# Editing a nanobody against a bacterial transposase

The site on this bacterial transposase posed a mixed chemical problem. Its strands offered backbone groups for hydrogen bonding, while greasy and aromatic side chains lay among charged ones. A binder had to cover that surface and make up for the water it displaced.

The target sequence, possibly a single domain: MIGPSGNVRVYLACGVTDMRRGIDGLSALVETVVKEAPGSGAIFGFRGKRADRIKLLWWDGQGFCLFYKILERGYFPWPTAKEGVAHLTQAQLSMLVEGIDWRRPAWTSAPARTG

The starting nanobody (VHH): EVQLVESGGGLVQPGGSLRLSCAASGRTLSRSVMAWYRQAPGKGRELVAGISSGGSTKYADSVKGRFTISRDNAKNTLYLQMNSLRPEDTAVYYCAASLAQVIGDNPFPEEVFDYWGQGTLVTVSS

Backbone model:
Amino acid sequence: MIGPSGNVRVYLACGVTDMRRGIDGLSALVETVVKEAPGSGAIFGFRGKRADRIKLLWWDGQGFCLFYKILERGYFPWPTAKEGVAHLTQAQLSMLVEGIDWRRPAWTSAPARTG
Amino acid sequence: EVQLVESGGGLVQPGGSLRLSCAASGRTLSRSVMAWYRQAPGKGRELVAGISSGGSTKYADSVKGRFTISRDNAKNTLYLQMNSLRPEDTAVYYCAASLAQVIGDNPFPEEVFDYWGQGTLVTVSS
């Protein structure tokens, strides 16, 4: 499980992030771009110019954790806004980390499903 | 606040051995990933070996079977045992450590490391 359990807030930094930044650099972006405390327990996501890799940063109560994944094929779907912040649900985060398009979930034809 | 200091480099004959050490100060790095990188003259910096907080290791193909990475969390020290050295192993060797616990299949790309040592030169010359 990435991040703390429960109602963890998830933020993506829109646009392009310099993925060579270390934890100190990414924490600065959390403060300046996301306007949140890096140690809040929320999950902060970053993607660079190369869409095949992602960094997720969070504080787990004992230290910073970094999830870093590079896809062999495909890309991580990202918000279309060129700057600012997008908020994701836990379900959207789960889709994102698997490289699934969290912006357009597939519909099924099951009759009990409602929008 | 974290300093990494490499030692153990030097001049060695082909087929010889060296043991590099990297002493970390400032913080305990027991949750961190650590790695050795090297840079030969005129070349880019490349991963030699990495070790995760849980002890999983990765080696560059060119050093597998000859080099062994290990860490001593009690002494906050990273080691690289280099055996059967070849002239192409000549490089400046850098110790690297992350601030965060790094999660993923390949946790050792340069972009995950926050702290780097000054480097120690290893010369393998006949």
């Amino acid at each position: 499980m990435i991040g703390p359990s429960g109602n963890v807030r998830v933020y993506l930094a829109c646009g392009v992030t310099d993925m060579r930044r270390g934890i100190d650099g990414l924490s600065a972006l959390v403060e300046t771009v996301v306007k949140e405390a890096p140690g809040s327990g929320a999950i902060f996501g970053f993607r660079g110019k190369r869409a095949d890799r992602i960094k997720l940063l969070w504080w787990d109560g004992q230290g910073f954790c970094l999830f870093y994944k590079i896809l062999e094929r495909g890309y991580f779907p990202w918000p279309t806004a060129k700057e600012g912040v997008a908020h994701l649900t836990q379900a959207q985060l789960s889709m994102l980390v698997e490289g699934i398009d969290w912006r357009r979930p597939a519909w099924t034809s099951a009759p009990a499903r409602t929008g | 606040e974290v300093q990494l200091v490499e030692s153990g480099g030097g001049l060695v004959q082909p087929g010889g051995s060296l043991r590099l050490s990297c002493a970390a100060s400032g913080r305990t790095l027991s949750r961190s990933v650590m790695a050795w990188y090297r840079q030969a003259p005129g070349k880019g910096r490349e991963l030699v070996a990495g070790i995760s907080s849980g002890g999983s290791t990765k080696y560059a193909d060119s050093v597998k079977g000859r080099f062994t990475i290990s860490r001593d969390n009690a002494k906050n020290t990273l080691y690289l045992q280099m055996n059967s050295l070849r002239p192409e192993d000549t490089a400046v060797y850098y110790c690297a450590a992350s601030l965060a616990q790094v999660i993923g299949d390949n946790p050792f790309p340069e972009e995950v490391f926050d702290y780097w040592g000054q480097g120690t030169l290893v010369t393998v010359s006949s």

Numbering runs sequentially along each chain, not by an antibody scheme. All structures and effects came from computational assessment of the interface, with nothing measured experimentally.

Initially, the binder's third antigen-binding loop, CDR3, made most of the contacts, pairing its backbone with target F64 and L66, while CDR1 reached target D60. Each design was made from the current lead and compared with it.

## S to T at position 52

Changing S to T at position 52, in CDR2, came out ahead in the prediction and was carried forward. Neither residue made lasting contact with the target, and elsewhere binder E111 lost a hydrogen bond to target Y68. The contacts did not explain the gain.

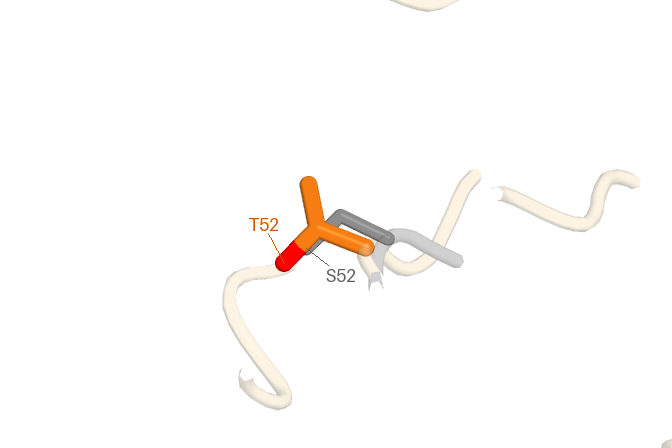
S to T at position 52, with the old side chain gray and the new one orange; target residues, blue in close-ups, are too distant to appear. Only one of the repeated predictions is pictured each time, with dashes for its possible hydrogen bonds; the text counts only contacts that most of the models share.

## Q to R at position 101

Replacing Q with R at position 101, in CDR3, left the prediction about level, so the current lead stayed. Both residues formed backbone hydrogen bonds with target F64 and L66, which need no particular side chain. Arginine also rested against target C65, without evident benefit.

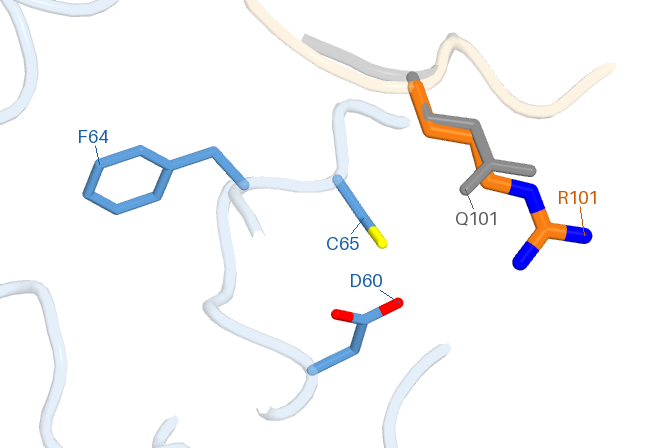
Q to R at position 101, with target D60, F64 and C65.

## E to F at position 111

With E to F at position 111, in CDR3, the design was far less likely to bind, by the model. Glutamate had formed a salt bridge with target R53, hydrogen-bonded through its backbone to K55 and leaned on Y68. The variant could not be placed reliably, plausibly because phenylalanine offered this basic patch no negative charge.

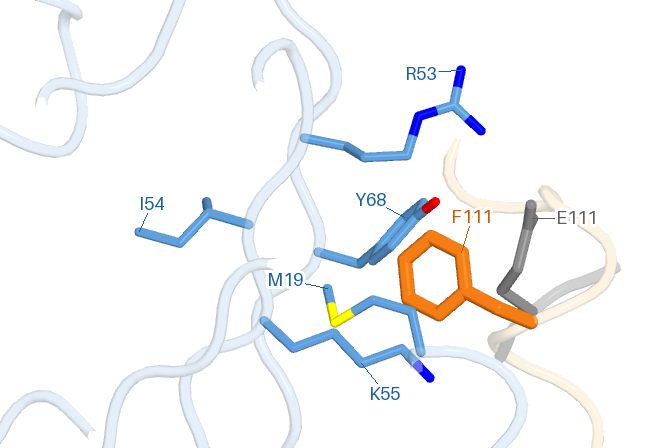
E to F at position 111, overlaid on the earlier pose, with target R53, K55 and Y68.

## R to S at position 31

Editing R to S at position 31, in CDR1, was expected to hurt badly. Arginine had made a salt bridge with target D60 and lain against Q62. Short, neutral serine probably could replace neither contact, and no dependable complex emerged.

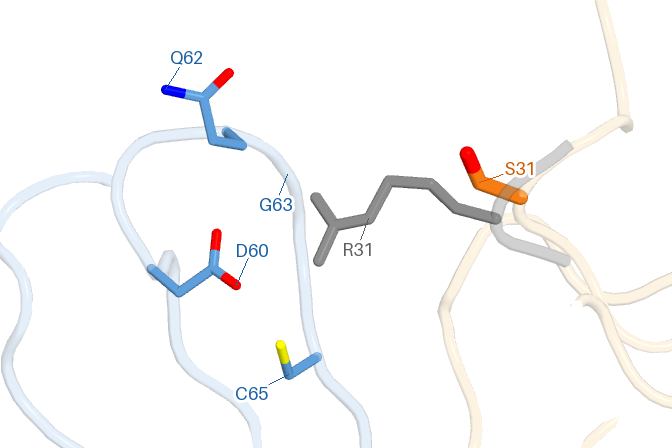
R to S at position 31, beside target D60 and Q62.

## E to V at position 111

The design with E to V at position 111 fell far behind in the prediction, and its placement was uncertain. Valine is much smaller than phenylalanine, so losing the salt bridge to target R53 seemed a better shared explanation than excess bulk.

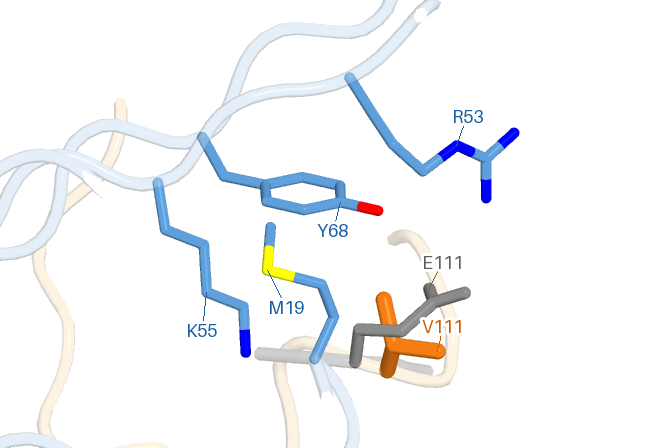
E to V at position 111, laid onto the earlier pose, near target R53, K55 and Y68.

## G to Y at position 104 and P to L at position 109

Together, G to Y at position 104 and P to L at position 109 made binding far less likely, by the model. Within CDR3, glycine had only grazed target F67, whereas tyrosine packed against W58 and F67 and made backbone hydrogen bonds with L66 and Y68. Leucine kept proline's contact with target Y68 and added I70.

However, binder R31 lost its hold on target D60 and Q62, with binder Q101 now hydrogen-bonding to D60, and binder A100 left target F64. The added bulk may have shifted the interface at the salt bridge's expense, though neither edit could be blamed separately.

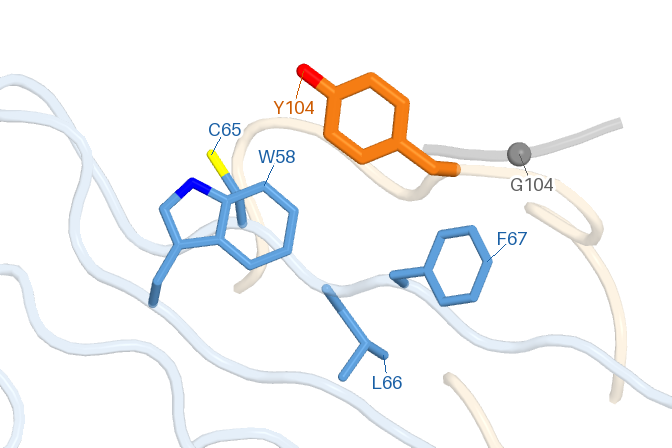
G to Y at position 104, with target W58, L66 and F67.

## V to A at position 112

Trimming V to A at position 112, in CDR3, was expected to hurt greatly. Valine had nestled against target L66 and Y68, and the variant had no trustworthy bound arrangement. Alanine was probably too small to cover that hydrophobic patch.

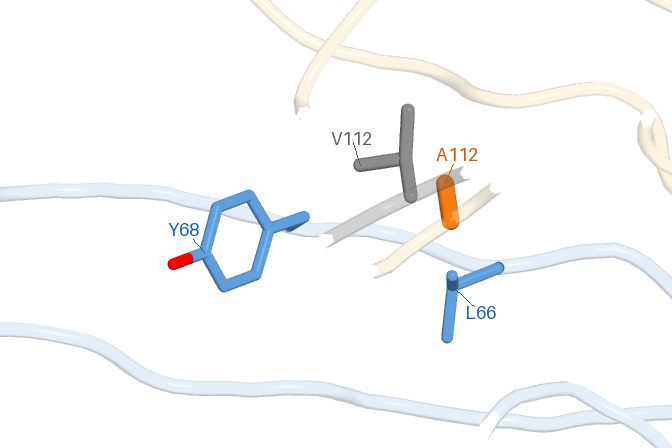
V to A at position 112, beside target L66 and Y68.

## A to Y at position 100 and E to Y at position 111

Combining A to Y at position 100 with E to Y at position 111 put the design far behind in the prediction. The CDR3 alanine had fitted against target I23, F64 and C65, where tyrosine might be crowded. With no reliable structure, that remained a guess, and losing the salt bridge to target R53 could have sufficed.

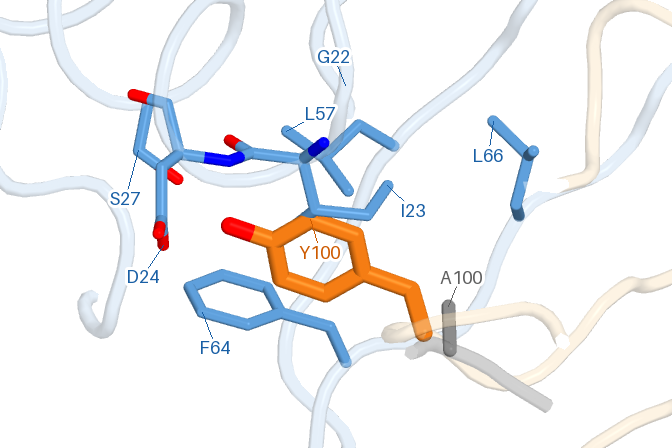
A to Y at position 100, overlaid on the earlier pose, with target I23, F64 and L66.

## R to Y at position 31

By the model, R to Y at position 31 left the nanobody much less likely to bind. Its position on the target was unresolved. Tyrosine has the bulk that serine lacked, so the likely common fault was the missing positive charge opposite target D60.

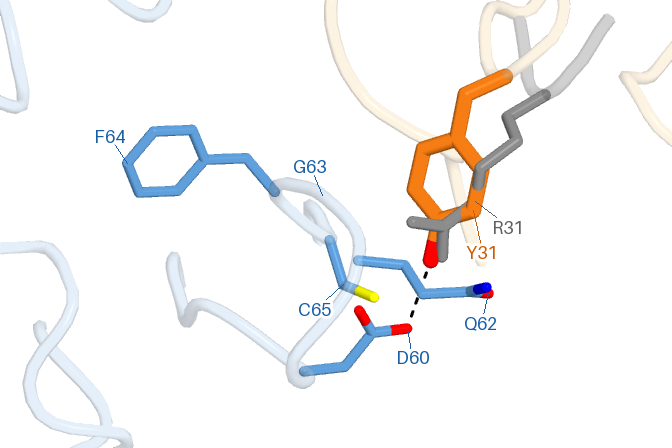
R to Y at position 31, near target D60, Q62 and F64.

## V to L at position 102

Lengthening V to L at position 102, in CDR3, came out far behind in the prediction. Valine had only brushed target L66, while leucine packed against it. Binder E111 and Y115 also gained hydrogen bonds to target Y68 and D24, respectively, and binder D114 met target G22. These added contacts left the setback unexplained.

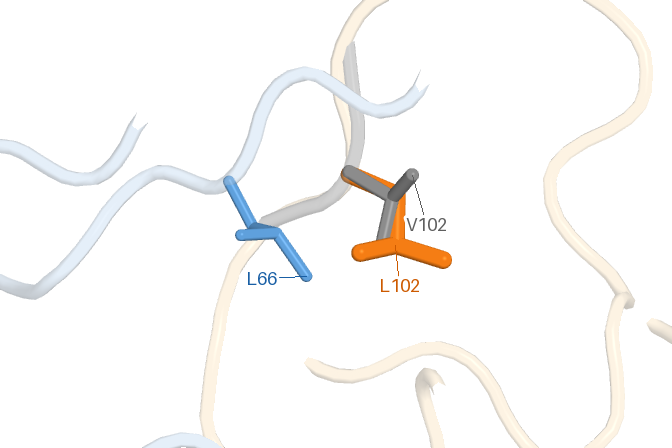
V to L at position 102, beside target L66.

## P to A at position 109

Changing P to A at position 109 was expected to help, and this design became the current lead. Alanine preserved the packing against target Y68. Nearby, binder I103 and D105 gained backbone hydrogen bonds with that tyrosine, and D105 settled against target K69. Proline's ring restricts the backbone, so removing it without adding bulk may have let CDR3 pair further along the target strand.

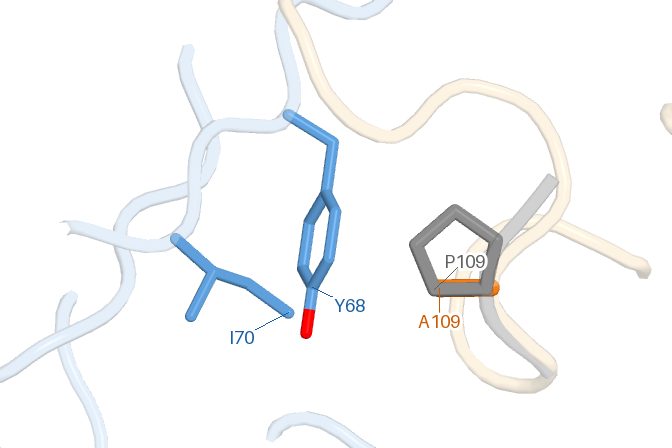
P to A at position 109, with target Y68 and I70.

## A to F at position 109 and E to Q at position 111

A design pairing A to F at position 109 with E to Q at position 111 was far less likely to bind, by the model. It yielded no convincing complex. Glutamine resembles glutamate without the charge, again suggesting a need for the salt bridge to target R53, but phenylalanine might also have crowded target Y68, where alanine had rested.

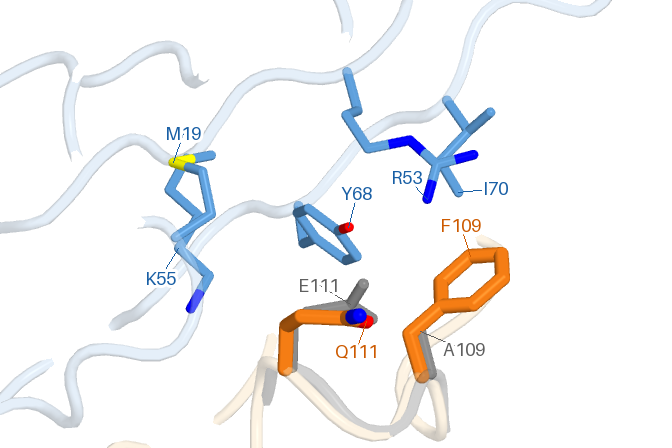
A to F at position 109 and E to Q at position 111, with target R53, K55, Y68 and I70.

## L to A at position 99 and Q to R at position 101

Making L to A at position 99 alongside Q to R at position 101 came out ahead in the prediction, and both CDR3 edits were kept. Alanine contacted target I23 as leucine had. Arginine retained the backbone bonds to target F64 and L66 and added packing against C65.

Arginine alone had made little difference earlier, which hinted that the smaller residue at 99 mattered. That edit was never tried alone, though, and the current lead had since changed, so the credit stayed with the pair.

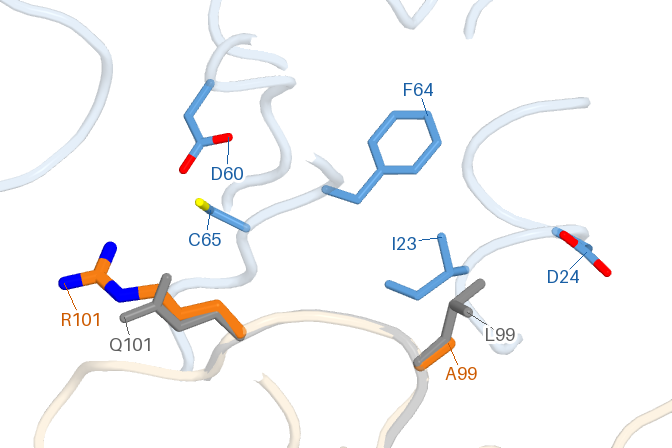
L to A at position 99 and Q to R at position 101, with target I23, F64 and C65.

## R to Q at position 31 and E to W at position 111

Editing R to Q at position 31 plus E to W at position 111 was expected to hurt severely. The pair removed the charges facing target D60 and R53, and the binder could not be positioned with confidence. Either loss might have been enough, given the earlier single edits.

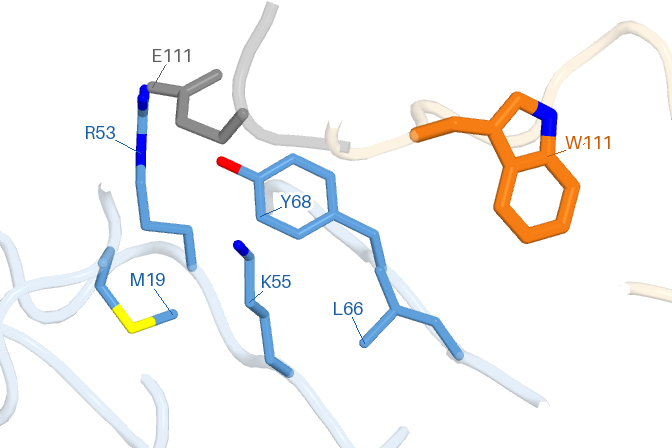
E to W at position 111, laid onto the earlier pose, near target R53, K55 and Y68.

## D to I at position 105

Swapping D to I at position 105, in CDR3, dropped the design far behind in the prediction. In the current lead, aspartate had a backbone hydrogen bond with target Y68, plus packing and a salt bridge with K69. Isoleucine scarcely reached either, and binder I103 lost contact with target F67. The charge pair had probably helped hold this stretch against the strand.

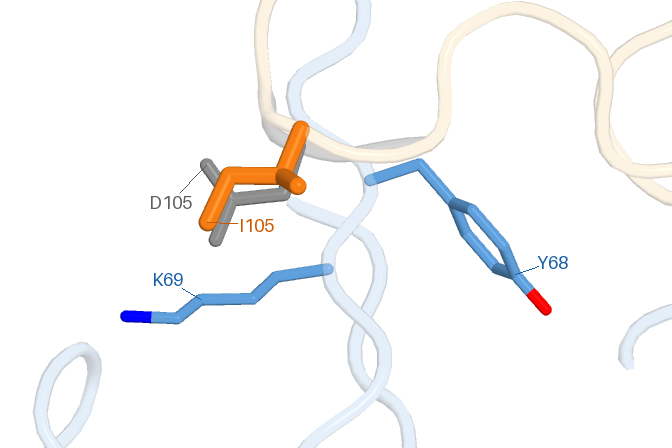
D to I at position 105, beside target Y68 and K69.

## R to Q at position 31 and G to A at position 104

With R to Q at position 31 and G to A at position 104, binding was much less likely, by the model. Glutamine kept no stable target contact, forfeiting D60 and Q62. Alanine pressed on target Y68, which glycine had only skimmed, but binder D105 lost its backbone bond to Y68 and its packing against K69, and binder R101 left target C65. The missing arginine was a plausible cause, although alanine may also have disturbed the loop.

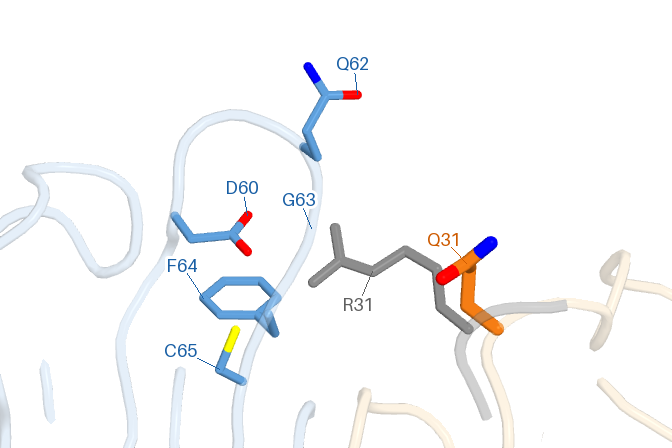
R to Q at position 31, with target D60, Q62 and C65.

## What this target wanted from a binder

The best design combined S to T at position 52, L to A at position 99, Q to R at position 101 and P to A at position 109. By the model, it was far more likely to bind than the start, and its interface was predicted confidently.

Its sequence: EVQLVESGGGLVQPGGSLRLSCAASGRTLSRSVMAWYRQAPGKGRELVAGITSGGSTKYADSVKGRFTISRDNAKNTLYLQMNSLRPEDTAVYYCAASAARVIGDNPFAEEVFDYWGQGTLVTVSS

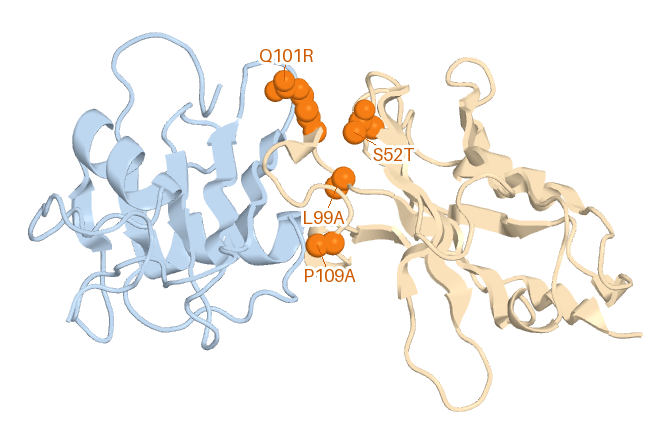
The final complex, with the target pale blue, the binder pale orange and side chains that differ from the start as orange spheres.

The predictions favored a CDR3 whose backbone paired with target F64, L66 and Y68, through binder R101, I103, D105 and N106. Around that pairing, they favored complementary charges: binder R31 opposite target D60, binder E111 opposite target R53, and binder D105 opposite target K69.

Hydrophobic cover came from binder I103 against target W58 and F67, and binder V112 against target L66 and Y68, while alanine sufficed at binder positions 99, 100 and 109. The predictions argued against neutralizing the paired charges, shrinking V112 or lengthening V102 to leucine. Enlarging positions 100, 104 and 109 also looked unfavorable, though this was tested only alongside other edits.